# Point mutations in a minibinder against a Bacteroidota response regulator receiver domain

A proline near the start of a helix marks the binding site on the target, a response regulator receiver domain-containing protein from Bacteroidota. Leucines and charged residues lie around it, and a nearby loop adds another proline and a phenylalanine. The binder is a 63-residue miniprotein.

Target sequence: MKKVLLIEDDAPLCLLLEKILKNTCEIFIINDGMEAWSWLTDGNTPDLIISDLKLPNLDGIELLENLSNSGLFTNIPVIVLSGYEDGSKRRRCLELGAFTYLLKPFDPQSLVTEVDRALAFRKENLLVN

Starting binder sequence: MDPERVHRRFFEHIGRYGLPPDALIDLAIEHAVRRLRAEGASDDEVARNVRILRRVGREWAAQ

Co-folded model of the target and the binder:
Amino acid sequence: MKKVLLIEDDAPLCLLLEKILKNTCEIFIINDGMEAWSWLTDGNTPDLIISDLKLPNLDGIELLENLSNSGLFTNIPVIVLSGYEDGSKRRRCLELGAFTYLLKPFDPQSLVTEVDRALAFRKENLLVN
Amino acid sequence: MDPERVHRRFFEHIGRYGLPPDALIDLAIEHAVRRLRAEGASDDEVARNVRILRRVGREWAAQ
């Protein structure tokens, strides 16, 4: 079963995402950007990261910067969830290597579709290398 | 904040994600029960909040 790290501090949204994905993915939930970074650097390797931009202690853009600067995480797709409609944050996330950017509120089926796309992308990249 | 207002805010927030009404109400109940249990709420308090949640959720869905 594929492993997803969900980085989100909104408990109702965490529960929604857990219910949407529980039948296809094993979900690990962390509510703090710095705790998520520590989890990753402790040697835990998810197949996919889903991250909110607005997080305590280390925000999602800072997390993407850390991921992009490390060679250990270059094959892990990142889906960004955001309440910010302006294009500058979206562009910055994509420049930093985010797989995709979903504006909240997103359609649950759209999230499932992007998760499936991201997992397929990771499998293809692992086979090539 | 009174329980009805708390529950209404859940529907205002999560209801925007377009779940079918019954699924949304079930999610609201699971969220509220987890929160109330963590706060040490009695079985009676939980039951009262579930009743309020079902009513508020149906009102939300009818809008």

The structures and binding effects described here come from a structure prediction model, so they are presumably sensible estimates, but none has been measured. Each trial makes a mutation in the baseline, meaning the best design so far, and is judged against it.

## Trial 1: G15S

Gly15, in the binder's first helix, has no consistent contact with the target. With serine here, predicted affinity decreases sharply, and the model cannot place the binder with confidence. Contacts do not explain the loss; the binder's fold may need the small size or backbone freedom of glycine.

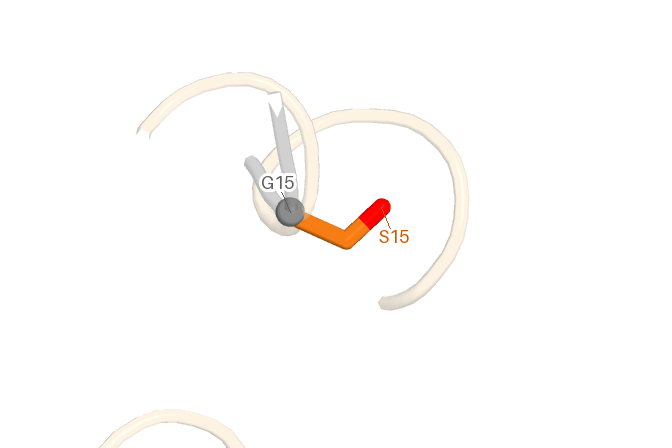
G15S, with the old side chain in gray and the new one in orange; target residues, blue in close-ups, are too distant to be drawn here. Here and below, any dashes link polar atoms that lie close in one sampled model; the discussion ignores those that don't recur across predictions.

## Trial 2: Y17R

Arginine replaces Tyr17 of the first helix, which lies against target Leu13, Leu16, Pro105 and Phe106. The mutation is predicted to be severely damaging. No reliable binding arrangement emerges, probably because a charged side chain suits this nonpolar pocket much less well than an aromatic ring.

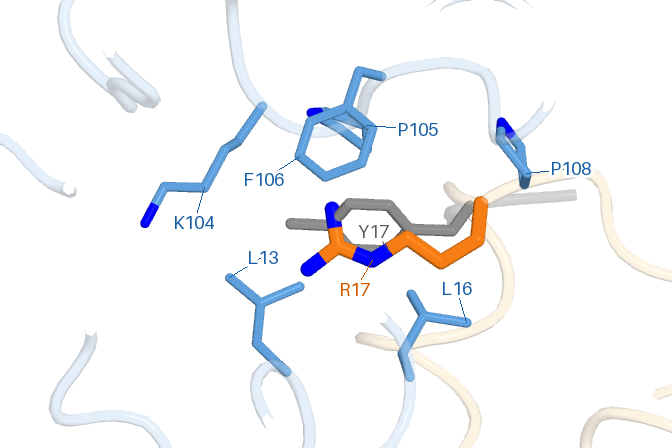
Y17R, laid onto the earlier design's pose, with target Leu13, Leu16, Lys104, Pro105, Phe106 and Pro108.

## Trial 3: E30N

Glu30, in the binder's second helix, rests on target Leu15 and forms a salt bridge with target Lys19. Computed binding goes down steeply when it becomes asparagine. Asn30 only grazes Leu15, although binder His31 now reaches that leucine. The likely cost is the salt bridge, which a shorter, neutral side chain cannot make.

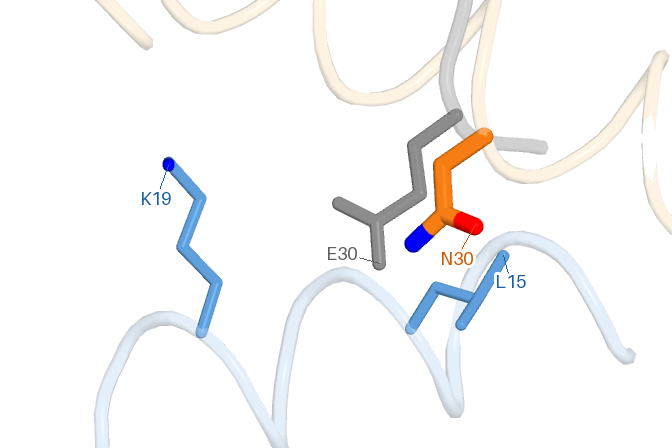
E30N with target Leu15 and Lys19.

## Trial 4: F10A

Phe10 of the first helix, which sits against target Pro12, is changed to alanine. By the model, this variant is far less likely to bind, and its position on the target becomes uncertain. Aromatic rings stack well on proline, and a methyl group presumably leaves that surface uncovered.

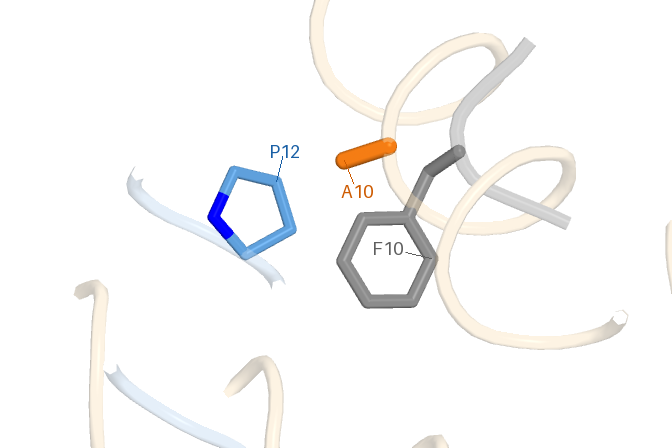
F10A with target Pro12.

## Trial 5: R34V

Arg34, in the second helix, forms a salt bridge with target Glu18 while lying near the like charge of target Lys19. Valine in its place is predicted to destabilize the complex. Val34 makes no lasting target contact, while binder His31 gains one with target Leu15. Losing the salt bridge seems to outweigh any relief from repulsion.

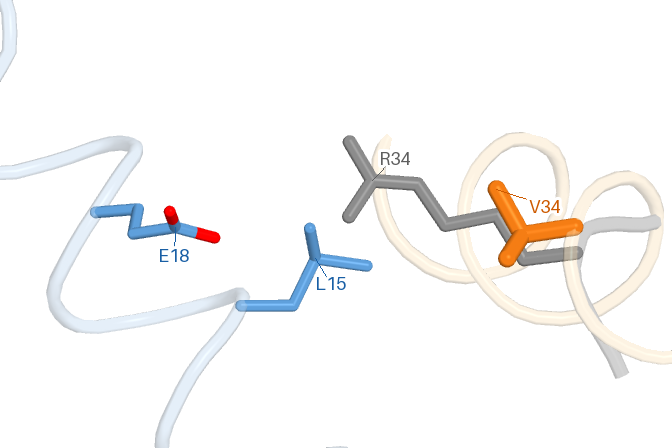
R34V with target Leu15 and Glu18.

## Trial 6: H31Y

Tyrosine replaces His31, a second-helix residue that touches target Pro12. Predicted affinity increases, and H31Y joins the baseline. Tyr31 keeps the proline contact and extends to target Ala11 and Leu15, which suggests that the larger ring covers this nonpolar stretch of helix more fully.

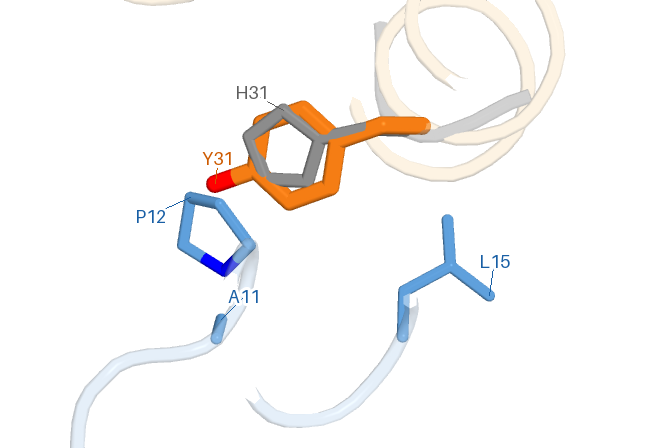
H31Y with target Ala11, Pro12 and Leu15.

## Trial 7: L27M

Leu27 of the second helix nestles against target Leu15 and Leu16. With methionine, computed binding goes down. Met27 touches both leucines as well as target Lys19, but the salt bridge from binder Arg34 to target Glu18 disappears. The longer, more flexible chain may shift the local fit at the expense of that charge pair.

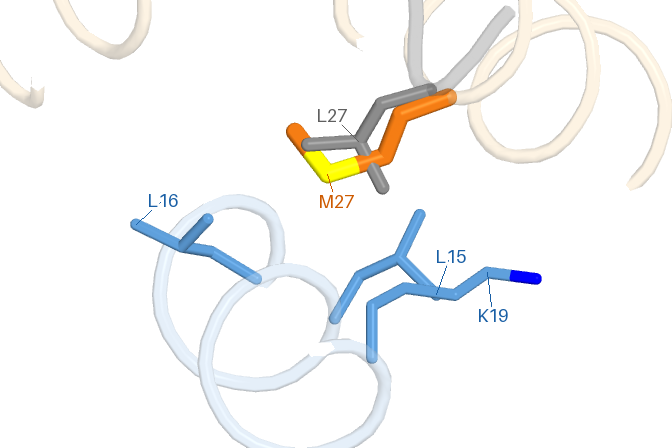
L27M with target Leu15, Leu16 and Lys19.

## Trial 8: L19V

Binder Leu19, a loop residue in contact with target Leu16, is shortened to valine. The mutation is predicted to be tolerated, with no clear gain or loss, and is not carried forward. Val19 still meets Leu16, and binder Ile14 picks up target Leu13. A smaller aliphatic residue appears sufficient here.

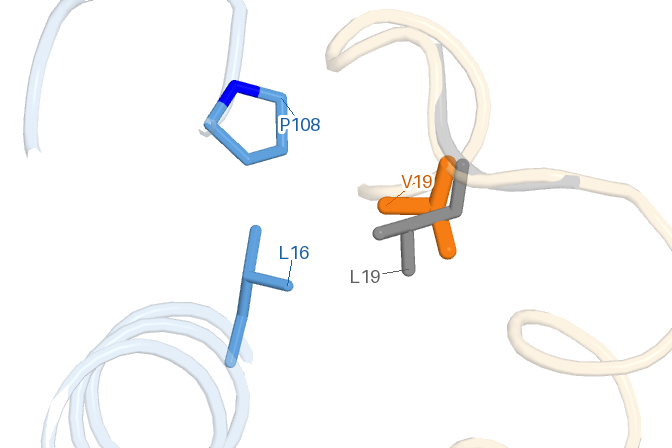
L19V with target Leu16 and Pro108.

## Trial 9: H13K

His13, in the first helix, hydrogen-bonds to target Asp10 and lies against both that residue and target Pro12. Substituting lysine is predicted to destabilize the complex greatly. Lys13 forms a salt bridge with Asp10 but loses the close packing. A charge pair on a flexible chain is apparently a poor exchange for a ring that supplies both shape and a hydrogen bond.

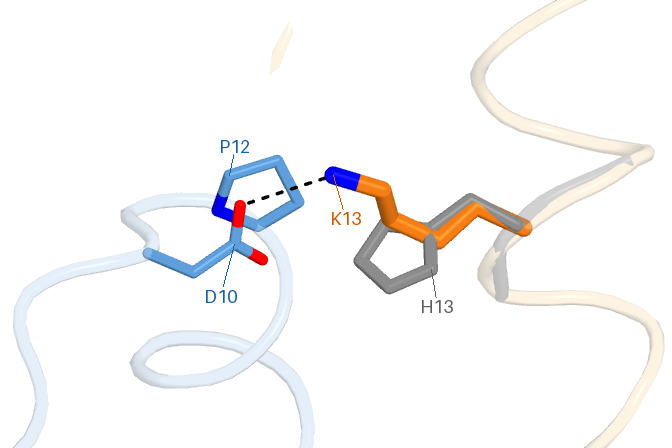
H13K with target Asp10 and Pro12.

## Trial 10: Y31L

Leucine takes the place of binder Tyr31, which covers target Ala11, Pro12 and Leu15. A large decrease in predicted affinity follows. Leu31 touches the same residues, so the contacts alone do not account for it. A flat ring may fit this surface better than a branched aliphatic group.

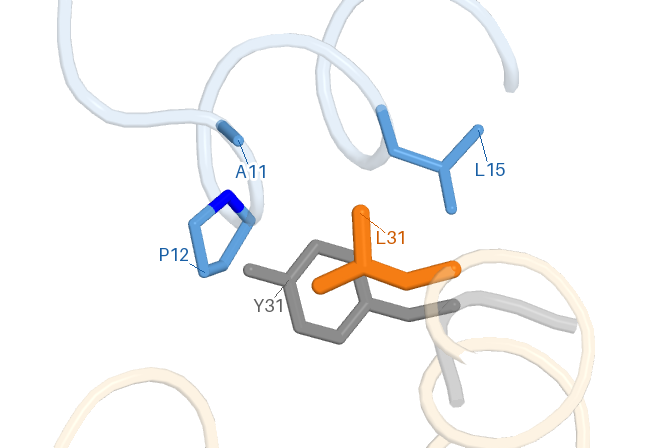
Y31L with target Ala11, Pro12 and Leu15.

## Trial 11: Y31N

Binder Tyr31, lying across target Ala11, Pro12 and Leu15, now becomes asparagine. The model rates this variant less likely to bind. Asn31 retains Pro12 and Leu15 but misses Ala11, and binder His13 loses its contact with Pro12. Reduced coverage is a plausible cause. The penalty is smaller than with leucine, hinting that hydrophobicity alone is not what this position needs.

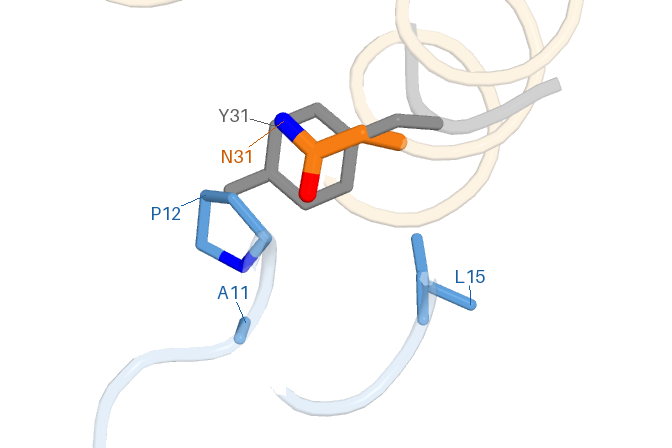
Y31N with target Ala11, Pro12 and Leu15.

## Trial 12: Y31I

This trial puts isoleucine in place of binder Tyr31, the partner of target Ala11, Pro12 and Leu15. Computed binding falls a long way. Ile31 reaches only Leu15, and binder Glu30 no longer touches that leucine. Branching close to the backbone probably keeps isoleucine from spreading over the surface as the ring does.

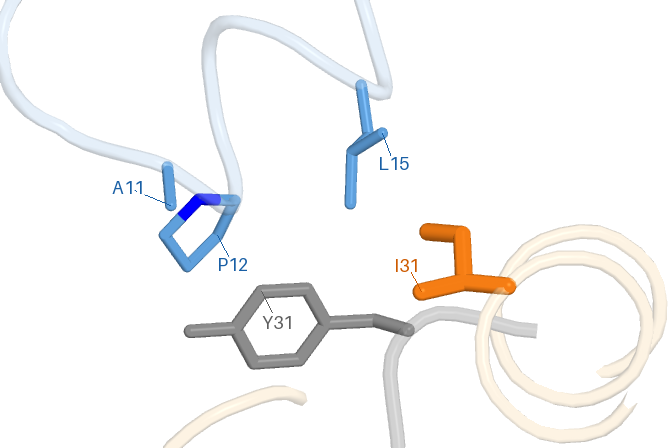
Y31I with target Ala11, Pro12 and Leu15.

## Trial 13: F11L

Phe11, in the binder's first helix, makes no persistent contact with the target. Leucine here is predicted to be advantageous, and the baseline now carries F11L along with H31Y. Leu11 also stays off the target, but binder Phe10 gains a contact with target Leu15 as binder Glu30 loses its own. The benefit is probably indirect, perhaps through repacking of the binder's helices.

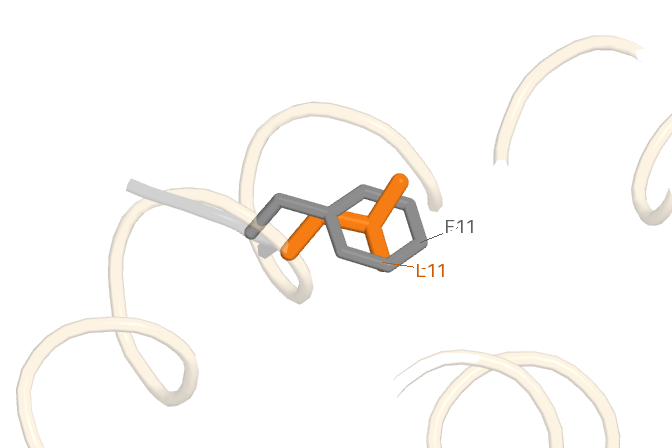
F11L, with no target residue near enough to be drawn.

## Trial 14: G15S

Serine again replaces binder Gly15, which still has no consistent target contact in the updated baseline. The mutation is predicted to be highly damaging, and the model settles on no dependable placement. The same result in both backgrounds supports the idea that this glycine serves the binder's own structure.

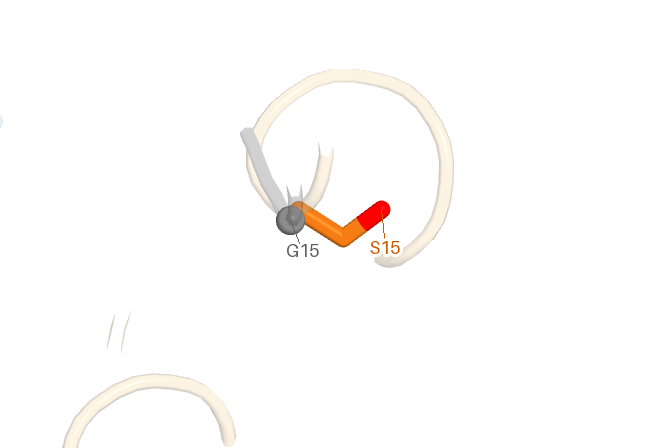
G15S, laid onto the earlier design's pose, with no target residue near enough to be drawn.

## Trial 15: L27E

In the current baseline, binder Leu27 contacts target Leu15, Leu16 and Lys19. Glutamate makes the design much less likely to bind, by the model, and no trustworthy complex is obtained. Although glutamate could in principle pair with Lys19, burying its charge against the leucines probably costs far more than such a pair could return.

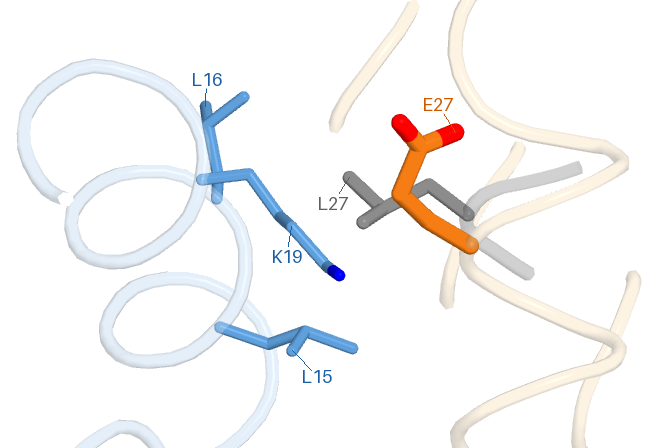
L27E, laid onto the earlier design's pose, with target Leu15, Leu16 and Lys19.

## Trial 16: R34K

Lysine replaces binder Arg34, which pairs with target Glu18 close to target Lys19. Predicted affinity decreases. Lys34 makes no salt bridge and merely brushes target Leu15, while binder Glu30 regains contact with that leucine and binder Phe10 loses it. Taken with the valine result, this suggests that pairing with Glu18 depends on arginine's reach and broad guanidinium group as well as its charge.

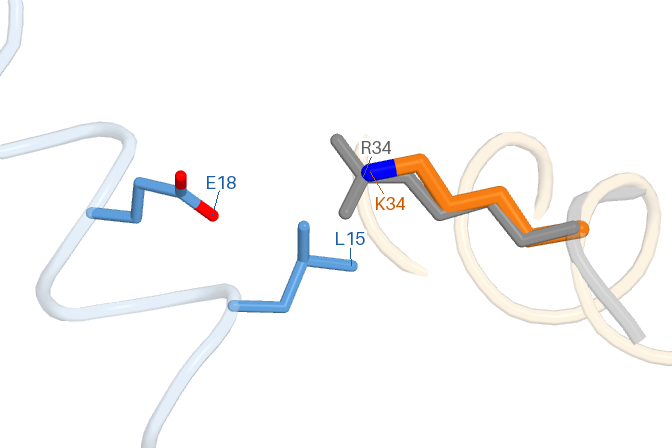
R34K with target Leu15 and Glu18.

## Trial 17: L19F

Leu19, the binder loop residue beside target Leu16, is changed to phenylalanine. The model predicts strong destabilization of the complex. Phe19 touches target Leu16, Ile20 and Pro108, and binder Ile14 also reaches Leu16, so the contacts give no obvious reason. Since valine is tolerated, the ring may be too bulky to fit without straining the loop or shifting the binder.

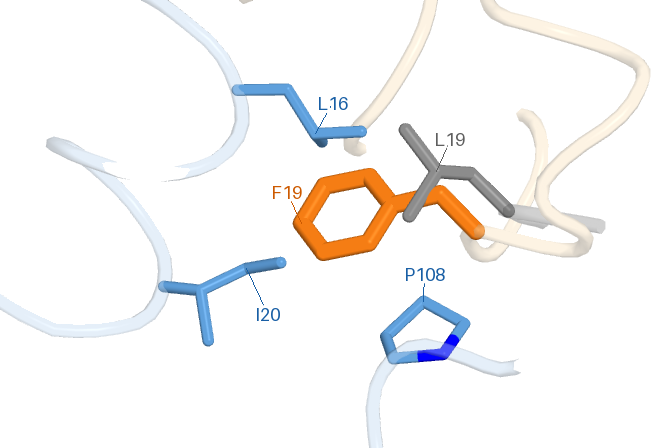
L19F with target Leu16, Ile20 and Pro108.

## The design with F11L and H31Y

The best design overall carries F11L and H31Y. By the model, it is far more likely to bind than the starting design, and its interface is predicted with confidence.

Final binder sequence: MDPERVHRRFLEHIGRYGLPPDALIDLAIEYAVRRLRAEGASDDEVARNVRILRRVGREWAAQ

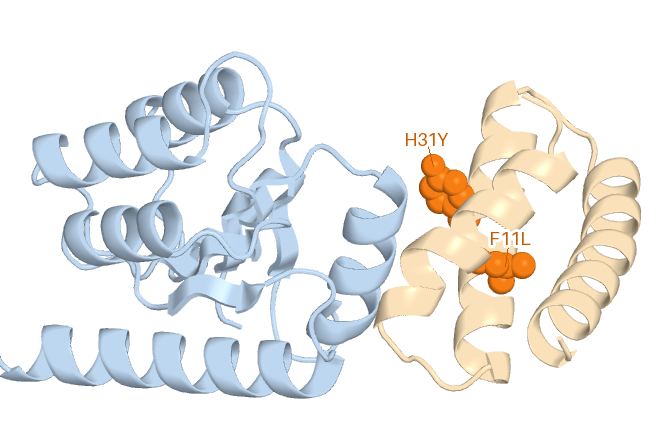
The whole final complex, with the target in pale blue, the binder in pale orange and the side chains changed by F11L and H31Y as orange spheres.

## What the predictions favor at this site

The predictions favor flat rings around target Pro12: phenylalanine at binder position 10, histidine at 13, where it also hydrogen-bonds to target Asp10, and tyrosine at 31. Binder Tyr17 supplies another ring for the pocket formed by target Leu13, Leu16, Pro105 and Phe106. Against the target's leucines, moderately sized aliphatic residues fare best, namely leucine at binder position 27 and leucine or valine at 19. Salt bridges from binder Glu30 to target Lys19 and from binder Arg34 to target Glu18 complete the interface. Away from direct contact, the model prefers leucine to phenylalanine at binder position 11 and glycine to serine at 15.

The changes to avoid in the binder, by these predictions, are charges at positions 17 and 27, non-aromatic replacements for the rings around the proline, methionine at 27, a bulky ring at 19, and shorter side chains that break the salt bridges at 30 and 34. Touching more of the target is not enough by itself, as each side chain appears to need the shape and chemistry of the patch it faces.